The target was a SUF system NifU family Fe-S cluster assembly protein from a Chloroflexota bacterium.

Target sequence: MRSGIGHLDEVDRYIVEDHCRNPRNIDPISDYNAEANIDNPFCGDEVTVQLRMEDDRVSAICVHGSGCAITQASASMMGELVEGKRHSEVANSATIMRRMLTEGQEPDADDADAIGDAISLRDVSRFPIRIKCALLAWATLEDAIESLGG

Starting nanobody (VHH), numbered sequentially along the chain: QVQLVESGGGSVQAGGSLRLSCAASGSTSSLGQFGWFRQAPGKEREGVAALLREIGFTYYANSVKGRFTVSLDNAKNTVYLQMNSLKPEDTALYYCAASNYVSRLFLAASVYAYWGQGTQVTVSA

Predicted structure:
């Protein structure tokens, strides 16, 4: 049982733990065209993203998160969610994640579908120190995509 | 590498009960989530019930809540759907589904990797 998730209800905690034990999208991709890495100097959490953007879609993504369970699970949930998605869909999901976590806004049914398993992180909004953990993967993804604009 | 075979379907009058079985074979130790789906003629397939193997959590569609119960016998690798107080609108082809991963989207067909061929349930008025 990893620290930082004991306050989630039993089902959400189980989903978070599964993403930690069975991280998605961790296999290397040899032909990525964007990458980013962000570490949190205060807690040592880290996310690395490598992706291939083709025709405005994330055609492949490899993501690794380390640190607390929330960081690891958020990275895994993000990778699974965005694979195959258009940039506009990814941006929409990121907006929903930020609203849920920073403003405490409960997603409606359409918004919940847009963030998939990451709905399991909704109660993180009540713990400000953990919000950064849940958003680190999304910030790293944004950095990776922005690197293609240069 | 995972095969699912449903059985136990049949015809019953409204108010009756049936128990469906889903026998899993192959690489079953890695399965983490099971679901039951149904499809009536001319309708979209819909999720009915789901079970998270490790913690025993169950989830139900509103239309069957209180009447249907999903369960798992780990020793037999068999998932059951007990259907009570059956109604004509429960008439459908019932499918068993499974996935290696767990997902919060319990009744979404897209999260399940393995599917059975289905067993017919017919409920007469």
């Amino acid at each position: 049982m990893r620290s930082g998730i004991g306050h989630l209800d039993e089902v959400d905690r189980y989903i978070v733990e599964d993403h930690c034990r069975n991280p998605r999208n961790i296999d290397p991709i040899s032909d990525y065209n964007a990458e980013a890495n962000i570490d949190n100097p205060f807690c040592g959490d880290e996310v690395t993203v490598q992706l291939r953007m083709e025709d405005d879609r994330v055609s492949a993504i490899c993501v690794h998160g380390s640190g607390c369970a929330i960081t690891q699970a958020s990275a895994s949930m993000m990778g699974e969610l965005v694979e195959g998605k258009r940039h506009s869909e990814v941006a929409n999901s990121a907006t929903i994640m930020r609203r849920m976590l920073t403003e405490g806004q409960e997603p409606d049914a359409d918004d919940a579908d847009a963030i998939g398993d990451a709905i399991s992180l909704r109660d993180v909004s009540r713990f400000p120190i953990r919000i950064k953990c849940a958003l680190l993967a999304w910030a790293t993804l944004e950095d990776a995509i922005e690197s293609l604009g240069g | 590498q995972v095969q699912l075979v449903e059985s136990g379907g049949g015809s019953v009058q409204a108010g009756g009960s049936l128990r469906l079985s889903c026998a899993a074979s192959g690489s079953t130790s890695s399965l983490g989530q099971f679901g039951w789906f149904r499809q009536a003629p001319g309708k979209e397939r819909e999720g009915v019930a789901a079970l998270l193997r490790e913690i025993g959590f169950t989830y139900y569609a509103n239309s069957v809540k209180g009447r249907f119960t999903v369960s798992l016998d780990n020793a037999k690798n068999t998932v059951y759907l007990q259907m009570n107080s059956l109604k004509p609108e429960d008439t459908a082809l019932y499918y068993c589904a499974a996935s290696n991963y767990v997902s919060r989207l319990f009744l979404a067909a897209s999260v399940y990797a393995y599917w059975g061929q289905g067993t017919q349930v017919t409920v007469s008025a």

All structures were predicted, and every binding outcome was computed from them rather than measured.

Phe57Lys, in the binder's CDR2, was predicted to bind far more weakly than the starting design. Phe57 had packed against Val11 on a target helix, whereas the lysine variant could not be placed on the target with confidence. A flexible, charged side chain is probably a poor substitute for an aromatic ring against valine. The starting design remained the template, the best design so far and the basis for the next variant.

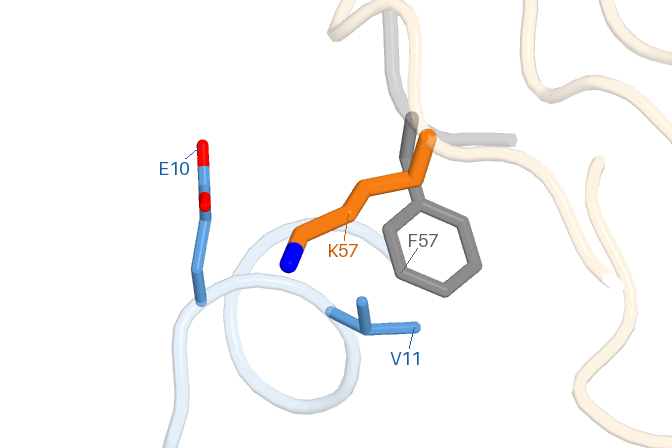
Phe57Lys near target Glu10 and Val11, with the old side chain in gray, the new one in orange and target residues in blue. Only one of the repeated predictions is pictured each time, with dashes for its possible hydrogen bonds; the discussion ignores those that don't recur across predictions.

With Ser103Met, in CDR3, the modelled interaction got much weaker. The serine had formed a hydrogen bond to the target's Asp117, and the variant gave no reliable binding pose. Methionine is longer and has no hydroxyl to offer a carboxylate, so both size and chemistry may have counted against it. Serine was kept.

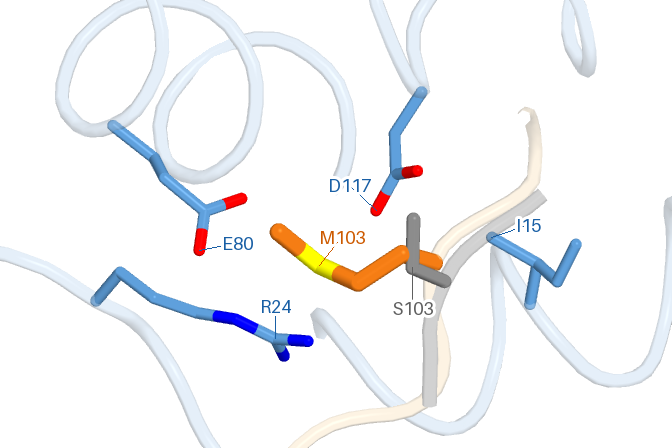
Ser103Met with target Ile15, Arg24, Glu80 and Asp117.

Ser103Thr was predicted to bind worse, and was also set aside. Threonine preserved the hydrogen bond to target Asp117, so the contacts did not explain the decline. Its extra methyl group may have been awkward to accommodate, which would suggest that this position needs more than just a hydroxyl.

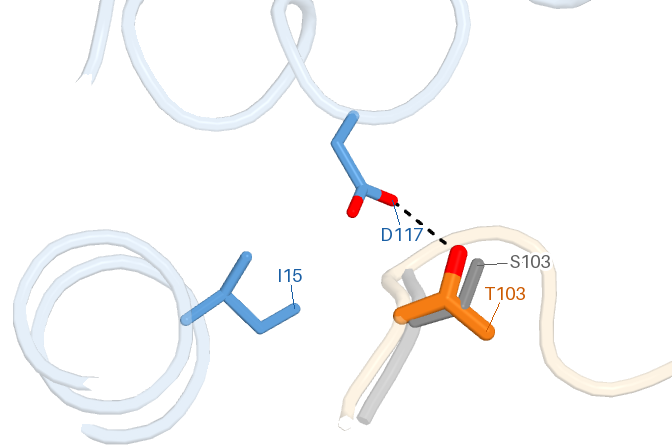
Ser103Thr beside target Ile15 and Asp117.

Glu54Leu+Tyr101Trp made the modelled interaction far weaker, leaving the template unchanged. In CDR2, Glu54 had packed against and hydrogen-bonded to the target's Tyr14 while forming a salt bridge with its Arg21. In CDR3, Tyr101 had rested on target Asn22 and Arg24. Leucine cannot make glutamate's polar interactions, and tryptophan is bulkier than tyrosine, but with no dependable pose and no test of either substitution alone, the cause stayed uncertain.

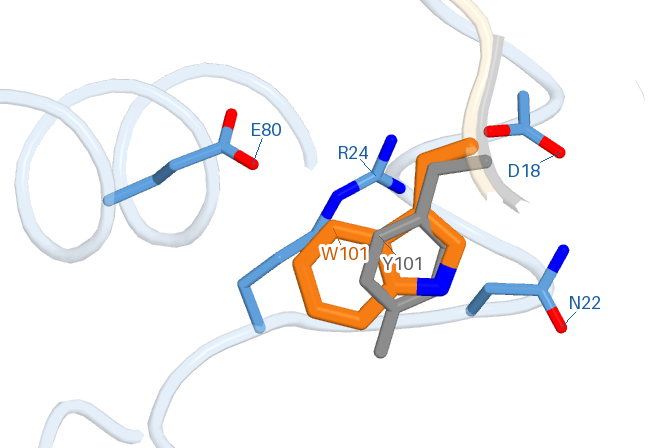
The Tyr101Trp substitution with target Asp18, Asn22, Arg24 and Glu80.

Tyr101Arg was predicted to bind more tightly and became the template. The arginine gave up tyrosine's contact with target Asn22, still packed against Arg24, and reached Glu80 to form a salt bridge. This put it close to the like charge of Arg24, a cost that the nearby acid may have offset. The Glu80 bridge did not persist in later templates, however, so it is only a tentative explanation.

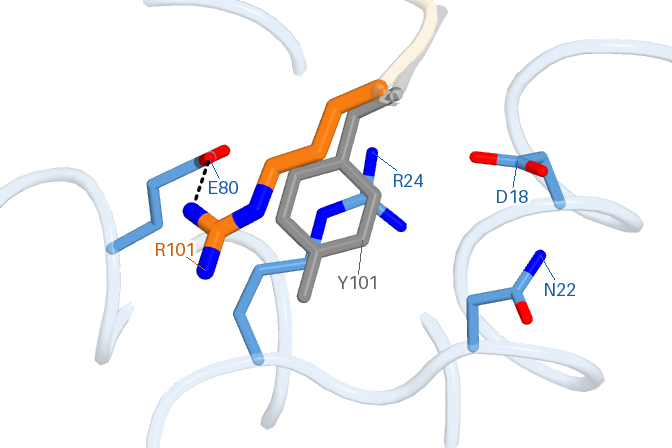
Tyr101Arg among target Asp18, Asn22, Arg24 and Glu80.

The modelled interaction got stronger again with Arg104Ile, in CDR3, which was carried forward. Arg104 had formed a salt bridge with the target's Asp12 and packed on Ile15 and Ile119, but it also lay near the positively charged Arg122. Isoleucine kept the backbone hydrogen bond to target Asp117 and packed against Asp117, Ile119 and Ser120. Relief of charge repulsion, together with a compact hydrophobic side chain beside Ile119, plausibly outweighed the lost salt bridge.

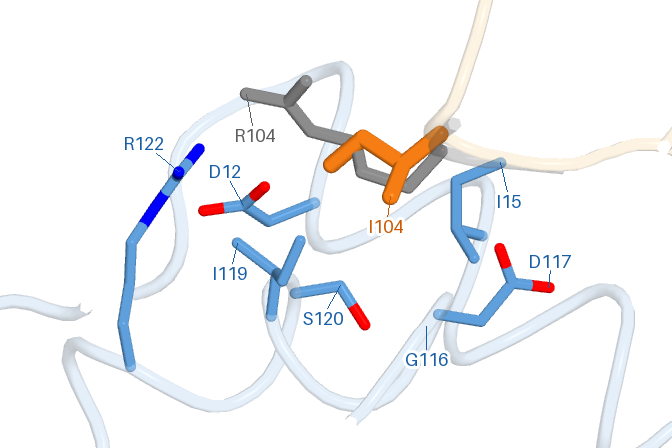
Arg104Ile with target Asp12, Ile15, Asp117, Ile119, Ser120 and Arg122.

Val102Ala left predicted binding about the same and was not adopted. The binder's valine had packed on target Tyr14, Ile15 and Asp18, with a backbone hydrogen bond to Arg24. Alanine lost the Ile15 contact but kept the others and added a backbone hydrogen bond to Asp18. Elsewhere, the binder's Ile55 gained packing against target Glu10 and Val11. These gains may have balanced the smaller hydrophobic surface.

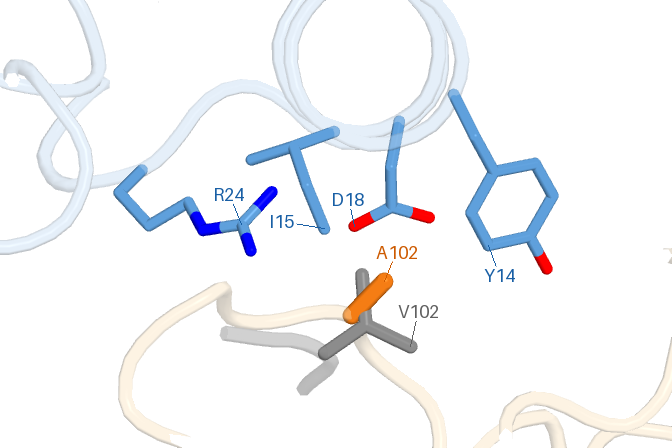
Val102Ala against target Tyr14, Ile15, Asp18 and Arg24.

Gln33Met, in CDR1, likewise made no clear difference to the modelled interaction. Neither side chain touched the target consistently, which fits a position outside the interface. The binder's Ile104 picked up packing on target Ile15, without an evident benefit, and the template kept its glutamine.

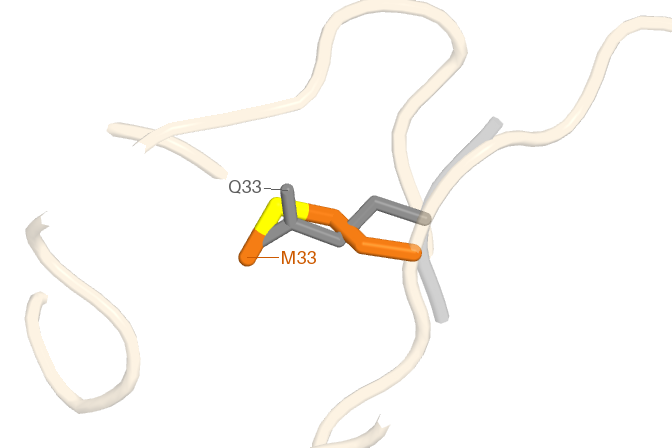
Gln33Met, with no target residue near enough to be drawn.

Val102Ala+Ala108Lys was predicted to bind better, and the pair entered the template. Ala102 made the same contacts as before, and the binder's Ile55 again packed on target Glu10. At position 108 in CDR3, alanine had made no steady contact, whereas the longer, positively charged lysine formed a salt bridge with the target's Asp113. Because Val102Ala alone had been neutral on the same template, the lysine was the likely source of the gain, although it was never tested with valine at 102.

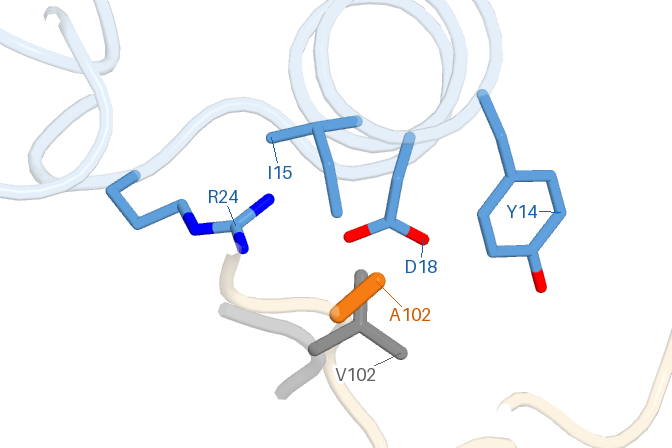
The Val102Ala substitution with target Tyr14, Ile15, Asp18 and Arg24.

Asn100Asp+Leu105Gln+Ser110Lys, all in CDR3, strengthened the modelled interaction and gave a new template. Leu105 had packed on Gly116 in a target loop. Glutamine retained that packing and used its polar side chain at a site beside target Asp117, with which it gained a hydrogen bond. Binder positions 100 and 110 had no steady target contact before or after. The new bond was the most visible change, but indirect effects of the added charges were possible, and no substitution could be credited individually.

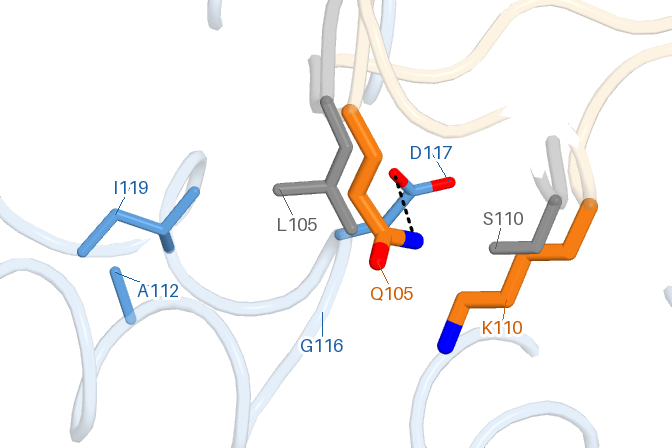
Leu105Gln and Ser110Lys with target Ala112, Gly116, Asp117 and Ile119.

Ala102Gly+Ser103Gln was predicted to bind much worse and was dropped. In the template, Ala102 packed on target Tyr14 and Asp18 and made backbone hydrogen bonds to Asp18 and Arg24, while Ser103 bonded to Asp117. The variant's position on the target could not be reliably modelled. Glycine may have removed useful packing and loosened the loop, and glutamine may have been too long to stand in for serine, but their effects could not be separated.

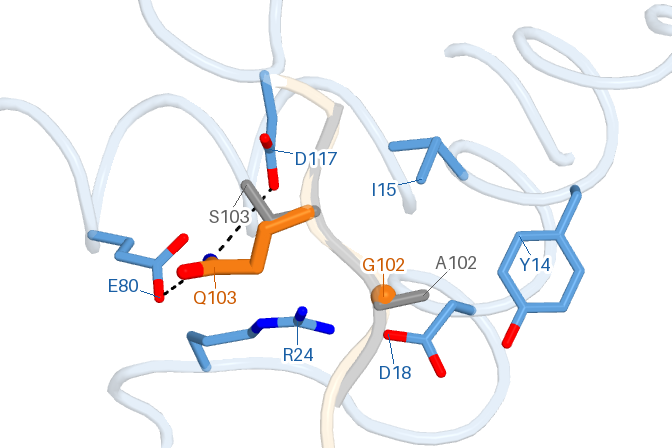
Ala102Gly and Ser103Gln with target Tyr14, Ile15, Asp18, Arg24 and Asp117.

For Leu52Tyr+Ser103Gly, the modelled interaction was far weaker, so the template stood. Tyr52, in CDR2, kept leucine's packing on target Tyr14 and also reached Val11. Gly103 lacked the serine's hydrogen bond and only grazed target Ile15 and Asp117. The binder's Gln105 lost its contacts with target Gly116 and Asp117, and its Glu54 lost the hydrogen bond to Tyr14 while regaining a salt bridge with Arg21. The pattern suggested that CDR3 had lost its hold around Asp117, though the larger residue at 52 could also have shifted the binder.

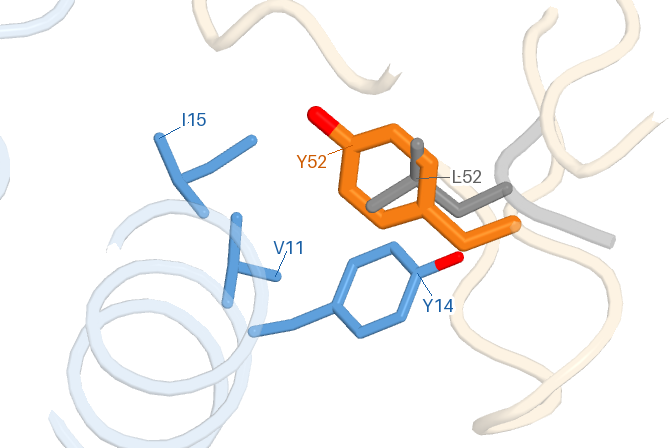
The Leu52Tyr substitution beside target Val11, Tyr14 and Ile15.

Arg101Leu+Ser103Thr was predicted to bind more weakly and was not retained. Leucine removed the like-charge pairing with target Arg24 and packed on both Asn22 and Arg24, while threonine kept the hydrogen bond to Asp117. Nothing in these contacts accounted for the decline. Ser103Thr had already been unfavorable on its own in the starting design, so it might have been responsible here, and the effect of leucine remained unknown.

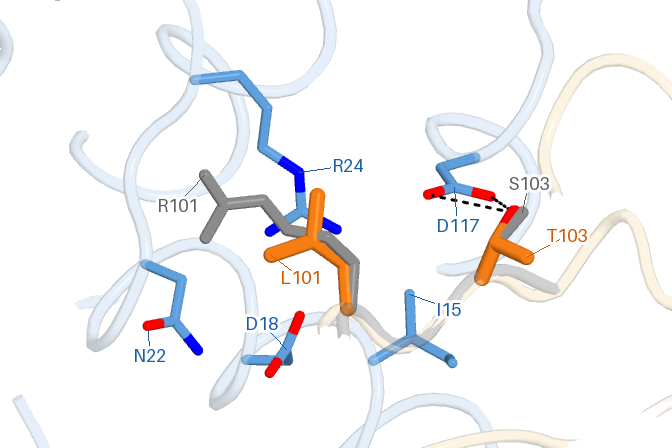
Arg101Leu and Ser103Thr with target Ile15, Asp18, Asn22, Arg24 and Asp117.

Ser103Arg greatly weakened the modelled interaction, and serine stayed in the template. The arginine replaced serine's hydrogen bond with salt bridges to target Glu80 and Asp117, but came close to the positive Arg24. The binder's Ala102 lost both its packing and its backbone hydrogen bond with target Asp18, and Ile55 lost contact with target Val11, although Gln105 gained a hydrogen bond to target Asp113. Making room for so long a side chain probably disturbed the surrounding interface by more than the salt bridges could repay.

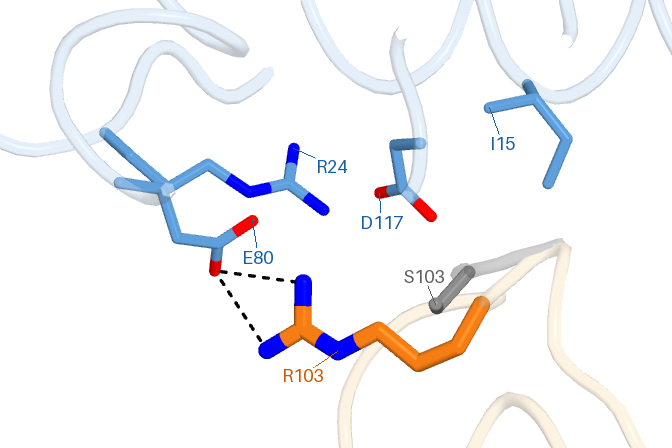
Ser103Arg among target Ile15, Arg24, Glu80 and Asp117.

Arg101Lys was predicted to bind about as well as the template, which kept its arginine. Lysine packed on target Arg24 in the same way, with the same closeness of like charges. The binder's Glu54 lost its hydrogen bond to target Tyr14 at no clear cost. Either long, basic side chain therefore seemed acceptable at position 101.

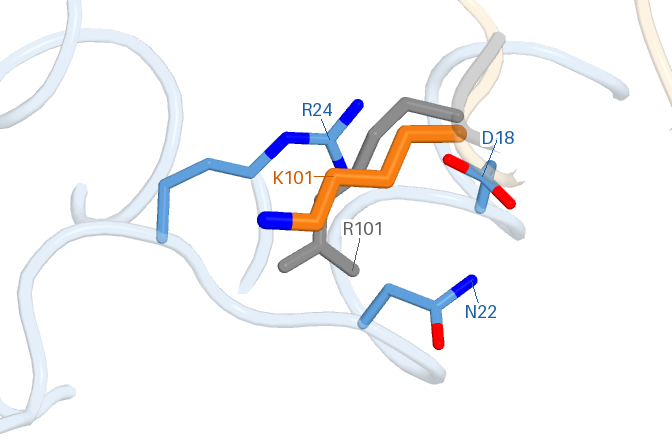
Arg101Lys with target Asp18, Asn22 and Arg24.

The best design overall carried Asn100Asp+Tyr101Arg+Val102Ala+Arg104Ile+Leu105Gln+Ala108Lys+Ser110Lys, all in CDR3. It was predicted to bind far more tightly than the starting nanobody, and its interface was modelled with confidence.

Final sequence: QVQLVESGGGSVQAGGSLRLSCAASGSTSSLGQFGWFRQAPGKEREGVAALLREIGFTYYANSVKGRFTVSLDNAKNTVYLQMNSLKPEDTALYYCAASDRASIQFLKAKVYAYWGQGTQVTVSA

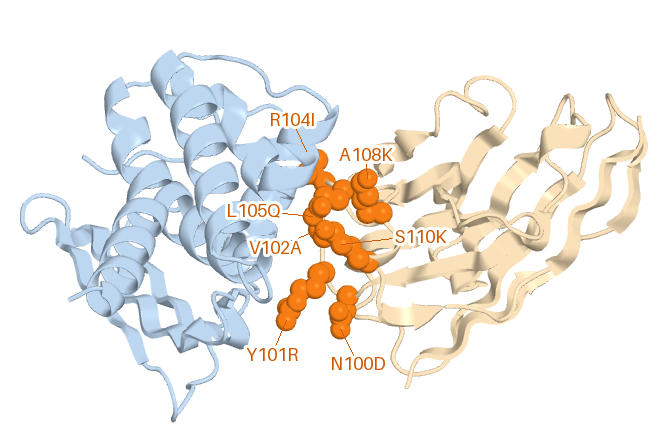
The whole final complex, with the target in pale blue, the binder in pale orange and side chains that differ from the start as orange spheres.

Taken together, the predictions favored a binder that covered the target helix bearing Val11, Tyr14, Ile15 and Asp18 while anchoring CDR3 at target Asp117. Hydrophobic binder residues Leu52, Ile55, Phe57 and Phe106 covered the target's Val11 and Tyr14 patch, with Glu54 adding a hydrogen bond to Tyr14. Alanine or valine suited binder position 102, where the backbone supplied the hydrogen bonding. Target Asp117 was held by the binder's Ser103, Gln105 and the backbone of residue 104. Position 103 appeared to need serine's small size and hydroxyl together, since every variant that replaced it was predicted to bind worse.

Around that core, the predictions favored hydrophobic isoleucine at binder position 104 against target Ile15 and Ile119, arginine or lysine at 101, and lysine at 108 to reach target Asp113. Glutamine at 105 had support only in combination with Asp100 and Lys110. The choices they disfavored were lysine in place of Phe57, larger side chains at 103, even ones able to form salt bridges, and arginine at 104 near the target's Arg122.